Client: My target is a PIN domain-containing protein: MKVVLDTNIWVSAIIWGGLPDQILLLHEQDKLTIAMSQKLLDELECTFNKRKLAPKLQALSLTVPIVINLIQESVIFYSIQELNVPELRDVDDNIILATAIAGEVDVIITGDQDLLVLVEYQGIAIKTAKDFLNEYQIK

The starting nanobody is: QLQLVESGGGLVQAGGSMRLSCAASRNVNLSMSGWHRQAPGKQRELVAKIISIYTVYADSVKGRFTISRDNTKNTVYLQMNSLKVEDTAVYYCAAISMPLDAEYWGQGTQVTVSS

In silico complex, binder last:
Amino acid sequence: MKVVLDTNIWVSAIIWGGLPDQILLLHEQDKLTIAMSQKLLDELECTFNKRKLAPKLQALSLTVPIVINLIQESVIFYSIQELNVPELRDVDDNIILATAIAGEVDVIITGDQDLLVLVEYQGIAIKTAKDFLNEYQIK
Amino acid sequence: QLQLVESGGGLVQAGGSMRLSCAASRNVNLSMSGWHRQAPGKQRELVAKIISIYTVYADSVKGRFTISRDNTKNTVYLQMNSLKVEDTAVYYCAAISMPLDAEYWGQGTQVTVSS
């Protein structure tokens, strides 16, 4: 199974833990692979550089370069083509869709309601971390 | 209240091995678990830590030390191999619980490496 994680899922998994961290545990167990693109990684770097996260990173003794290097070691990179999806007004949401298409992923894992209302796109399911984990256990 | 209980320290000959253990008194959502050390006259330094699925090591211990976690026992281990005299220090277990930014430290355990 191949997935793509939005930026907030990555932040939650690394900084706060909980349900998003359980997705990374499935990857460590070789039960799924995680797709990435350079543009999505650049957005992650920008997000981790936000001032509100600096105290959290300092508490964990992490720097943004260290976090980005750790993420790079756990993902597979794909080259993306620019998308223009009329239903999505946010450019960052188009980057996640483009990454999912390029990687031929099975699921986009996100908390973003603008993506979630699509339910799916081109045969790619769009789910919350909670829904993904619950449905994973059923199988 | 979360408590960290360390064990496994002591005296060992250079080239030897030792395993430190750190048991958490209860299961809490910890963002980081790890080990620091302080040699006499030096500042406390990171040895190894676990954040999510990722491990981070100080350059001075890479390839010789291994951090691991047993979630069923709420215990973090530090396996120390190929020990050197410069590894002599008090070793502290540490953990961080988010979002409260709560930082927890053990009492420390002495590791002495004799030549």

How does it sit?

Consultant: Every structure and binding effect here is a computational prediction, not a measurement. Numbering runs sequentially along each chain, without an antibody scheme. The binder's CDR2 lies against a hydrophobic, helical surface including target I14, L24 and L70. CDR3 covers target W16, K56 and L60, while CDR1 hydrogen-bonds to the backbone of target I15.

Client: What does M32→E/Y54→F do to the binder?

Consultant: Binder M32 grazes target L60, while Y54 rests against target I14, L70 and S74, hydrogen-bonding to the serine. Predicted binding is greatly reduced. No reliable pose emerges, so contacts cannot explain the loss.

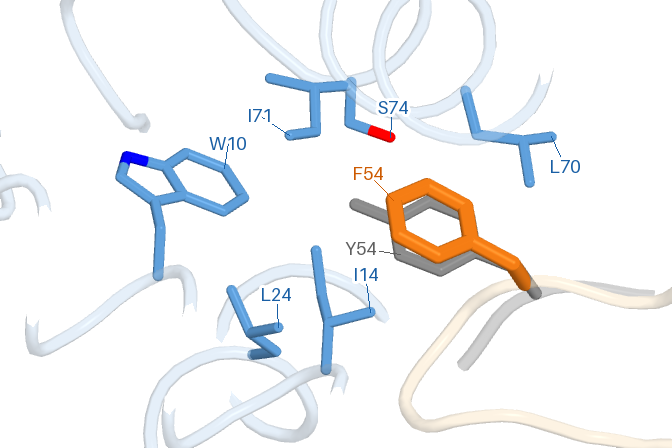
Y54→F near target I14, L70 and S74, with the old side chain gray, the new one orange and target residues blue. The close-ups each come from a single predicted structure, whose polar contacts are dashed; some don't hold up in repeat predictions, and the text doesn't count them.

Client: And S31→Y/I53→F/Y54→S?

Consultant: Besides changing Y54, this replaces S31, which bonds to the target's I15 backbone, and I53, which meets target L24, L25 and E28. The modelled interface deteriorates sharply, leaving the placement uncertain. Resizing three contact residues together may spoil the fit.

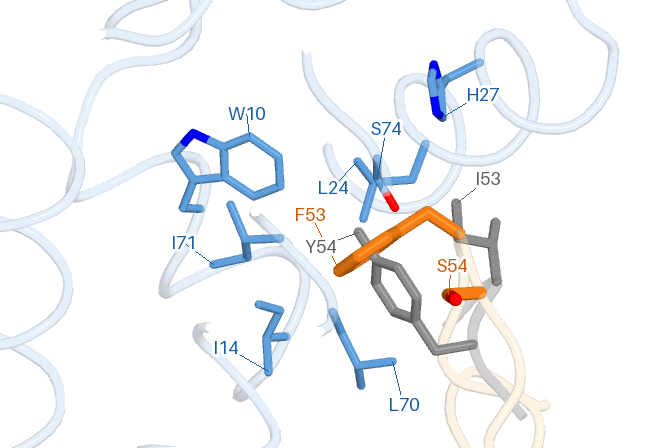
I53→F/Y54→S beside target I14, L24 and L70.

Client: What about N29→S/Y54→V/I96→M?

Consultant: Y54 changes along with two peripheral residues: N29 brushes target W16 and G18, and I96 brushes target A59 and L60. The calculation strongly disfavors this mutant and settles on no pose. Valine may be too small to replace the ring, though its effect is not isolated.

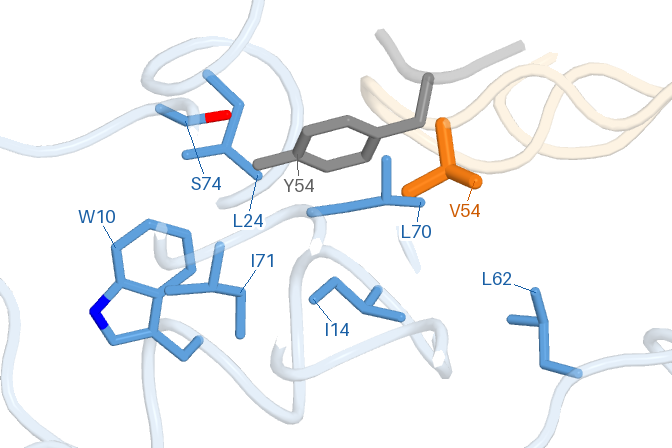
Y54→V among target I14, L70 and S74.

Client: How does K49→R/S52→Y/P99→V fare?

Consultant: K49 hydrogen-bonds to the target backbone at L60 and S61, S52 bonds to target D21, and P99 contacts target W16 and K56. The mutant underperforms badly in silico, with no dependable pose. Tyrosine could be too bulky for the serine's place.

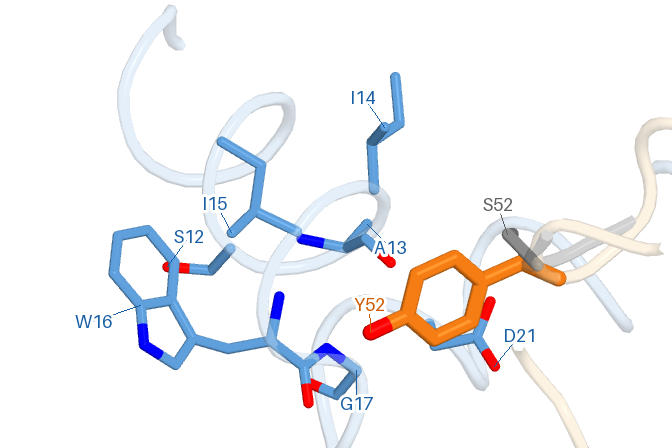
S52→Y laid onto the starting pose, near target A13, I14 and D21.

Client: And Y54→F/M98→I?

Consultant: Y54 gives up the hydroxyl it offers target S74, and M98 normally lies against target W16, K56 and L60. Predicted binding is reduced, and the placement is unresolved. Branched isoleucine may follow that surface less readily than flexible methionine.

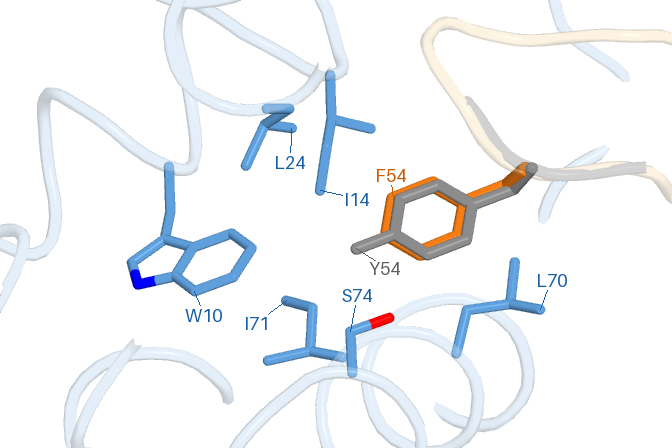
Y54→F facing target I14, L70 and S74.

Client: What happens with I53→H/M98→W/D101→Y?

Consultant: I53 contacts the target helix around L24, M98 contacts the target's W16 patch, and D101 forms a salt bridge with target K56. The combination is computed to be highly unfavorable and yields no trustworthy pose. Added bulk and the lost charge could both contribute.

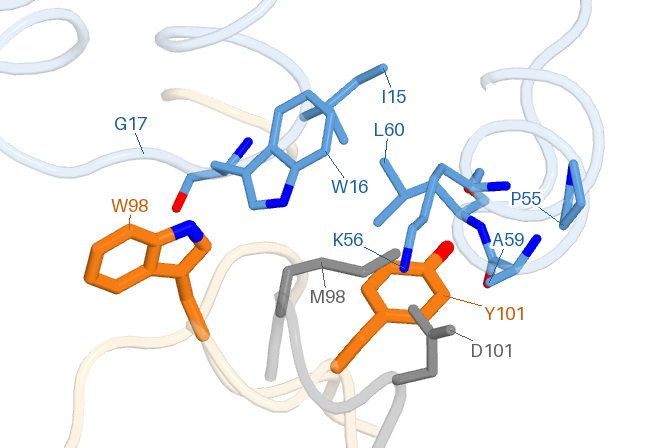
M98→W/D101→Y laid onto the starting pose, near target W16, K56 and L60.

Client: How about S52→T/Y54→F?

Consultant: The original residues hydrogen-bond to target D21 and S74, respectively. The modelled interface deteriorates severely. Both mutations are conservative, and without a reliable pose the cause stays open. The starting design remains the baseline.

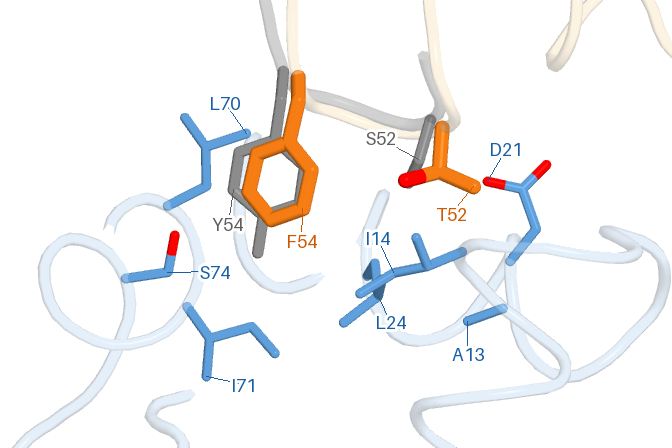
S52→T/Y54→F with target D21, L70 and S74.

Client: And Y54→F/T55→K/V56→F?

Consultant: Next to Y54 and its patch around target L70, T55 has no steady partner and V56 only skims that leucine. Predicted binding is greatly improved, and this becomes the baseline. F54 nestles against target I14, L70 and I71, K55 forms a salt bridge with target E28, and F56 covers target L62 and L70. Binder framework residue R69 also pairs with target D21, although K49 loses its bond to target S61.

Broader hydrophobic coverage with complementary charges alongside probably explains the gain. Y54→F also appears in disfavored mutants, which suggests its new neighbors matter, but no mutation earns the credit alone.

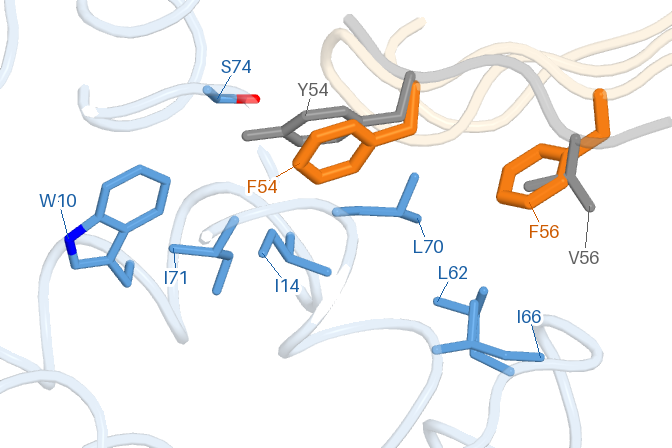
Y54→F/V56→F beside target I14, L62 and L70.

Client: From there, what does M32→L/I96→V do?

Consultant: In this baseline M32 lies against target I15, W16 and L60, and I96 lightly touches target A59 and L60. The mutant underperforms in silico. L32 keeps only target L60 and V96 has no steady partner, so the shorter side chains may leave surface uncovered.

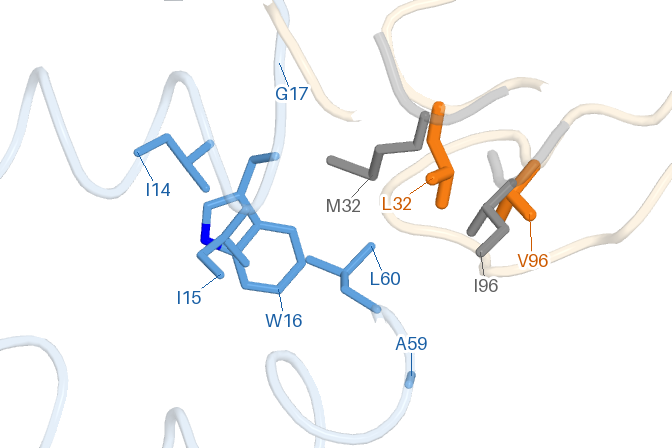
M32→L/I96→V near target I15, W16, A59 and L60.

Client: And N29→P/M32→E?

Consultant: N29 skims target W16, G17, G18 and D21, while M32 has the contacts just described. The calculation favors this pair, and both mutations carry forward. P29 grazes target W16 and G18, E32 barely reaches target L60, and binder M98 gains target A59. These sparse contacts do not explain the gain well. Proline might stiffen CDR1, but its effect cannot be separated from the glutamate's.

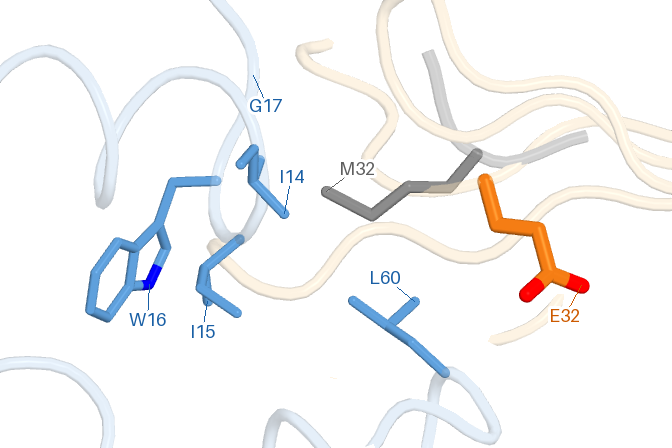
M32→E beside target I15, W16 and L60.

Client: What about I51→L/F54→P?

Consultant: Both residues touch target I14, with I51 also meeting target L62 and F54 target L70. Predicted binding is sharply reduced, and no convincing pose remains. Proline removes the aromatic ring and may distort CDR2.

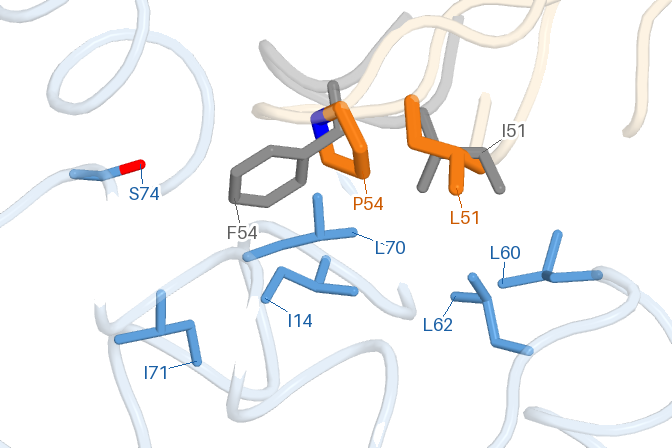
I51→L/F54→P laid onto the baseline pose, near target I14, L62 and L70.

Client: How does E32→M/K55→A/F56→L compare?

Consultant: E32 brushes target L60, K55 pairs with target E28, and F56 spans target L62 and L70. This is computed to be very unfavorable. M32 recovers its earlier contacts and binder D101 pairs with target K56, but A55 has no partner and L56 only skims target L62 and I66. Binder S31 also loses its backbone bond, and M98 some packing. The losses appear to outweigh the gains.

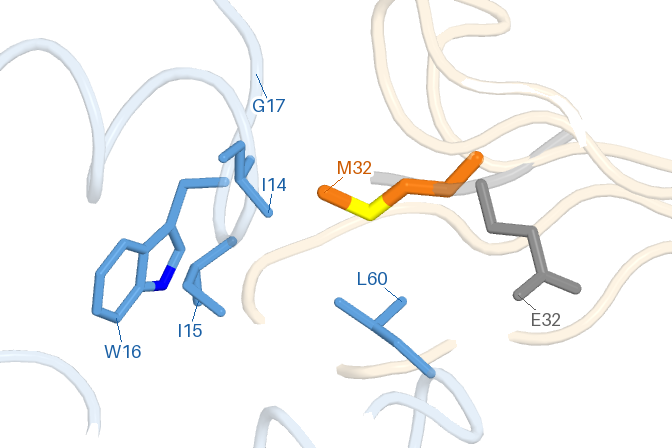
E32→M near target I15, W16 and L60.

Client: And I53→Y/F54→I?

Consultant: I53 sits against target L24 and E28, and F54 against target I14 and L70. The modelled interface deteriorates markedly. Y53 adds target W10 and a hydrogen bond to target S74, yet I54 retains only target L70, which binder F56 no longer covers. Moving the ring one position along seems to disrupt the shared hydrophobic packing.

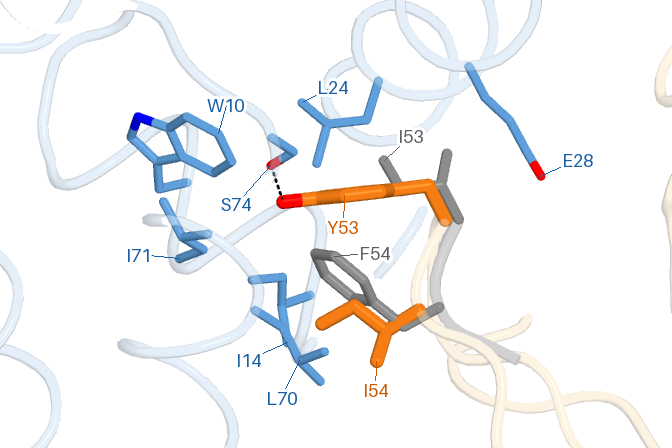
I53→Y/F54→I among target W10, L24, L70 and S74.

Client: What does P29→V/S52→Y give?

Consultant: P29 lightly touches target W16 and G18, and S52 bonds to target D21. The calculation heavily disfavors the mutant, leaving its pose undefined. As before, tyrosine may crowd position 52, though losing proline could also matter.

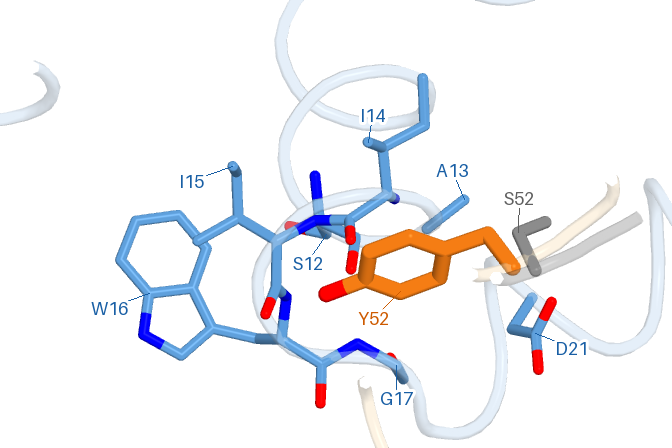
S52→Y laid onto the baseline pose, near target A13, G17 and D21.

Client: And P29→H/F54→L?

Consultant: P29 is at the fringe by target W16, whereas F54 rests on target I14 and L70. This underperforms by a wide margin in silico. H29 stays peripheral, L54 keeps both partners and adds target V67, and binder I53 loses target E28. Such modest changes hardly explain the drop, though leucine may fill the site less well than a flat ring.

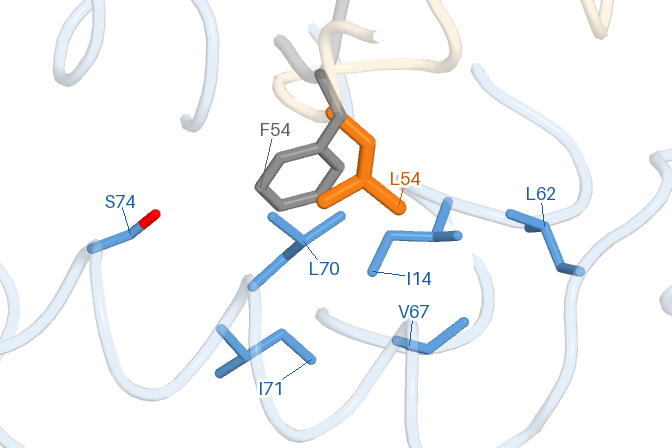
F54→L beside target I14, V67 and L70.

Client: What about S52→K/I53→T/F56→R?

Consultant: S52 bonds to target D21, I53 meets target L24 and E28, and F56 covers target L62 and L70. Predicted binding is much reduced, with no credible placement. Threonine and arginine probably suit those leucines poorly, and lysine may be too long.

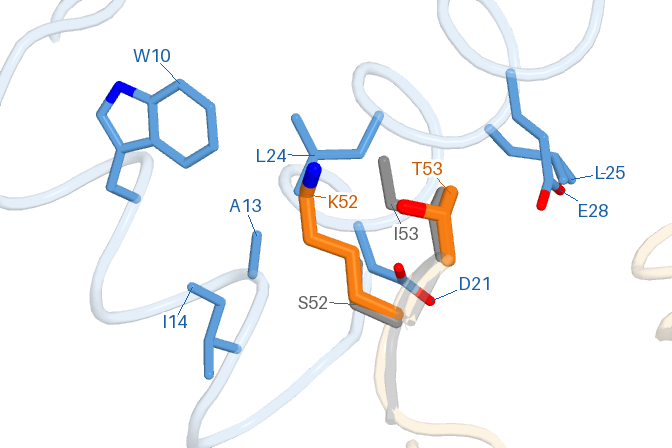
S52→K/I53→T laid onto the baseline pose, near target D21, L24 and E28.

Client: And E32→M/S52→K/F56→I?

Consultant: These positions supply a light touch on target L60, the bond to target D21 and the cover over target L62 and L70. The mutant is computed to be strongly unfavorable, and its pose is uncertain. Lysine could in principle pair with aspartate, but size may matter more here than charge.

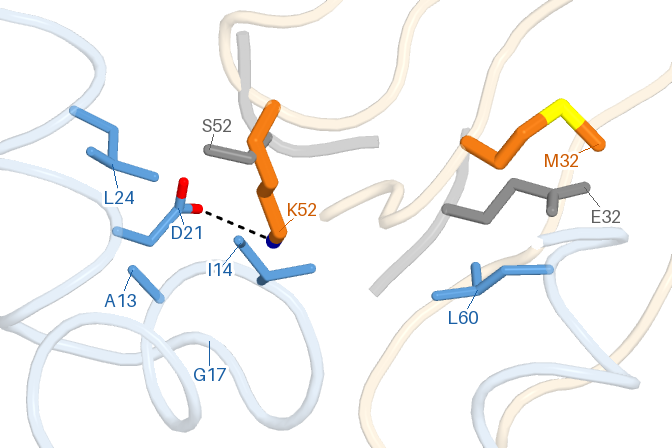
E32→M/S52→K with target I14, D21 and L60.

Client: Which design comes out best overall?

Consultant: The one carrying N29→P/M32→E/Y54→F/T55→K/V56→F: QLQLVESGGGLVQAGGSMRLSCAASRNVPLSESGWHRQAPGKQRELVAKIISIFKFYADSVKGRFTISRDNTKNTVYLQMNSLKVEDTAVYYCAAISMPLDAEYWGQGTQVTVSS

It far outperforms the starting design in silico, and its interface is predicted with confidence.

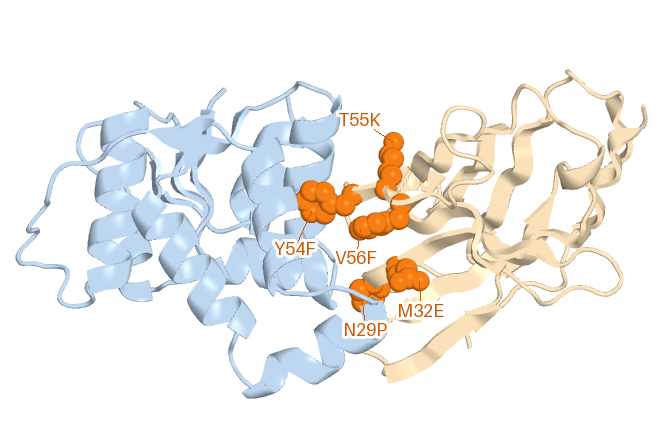
The whole final complex, with the target pale blue, the binder pale orange and the mutated side chains as orange spheres.

Client: So what does this target want from a binder?

Consultant: The predictions favor a hydrophobic CDR2, with isoleucines at 51 and 53 and phenylalanines at 54 and 56 covering target I14, L24, L62 and L70. Polar partners surround that core: binder S52 and R69 engage target D21, binder K55 pairs with target E28, and binder S31 and K49 bond to the target backbone. In CDR3, M98 and P99 supply nonpolar cover for target W16. Binder P29 and E32 are favored together despite little direct contact.

The predictions argue against large side chains at 52, nonaromatic ones at 54, and giving up the K55 and F56 pair. Each warning rests on combined mutations, so the share of any single residue remains an inference.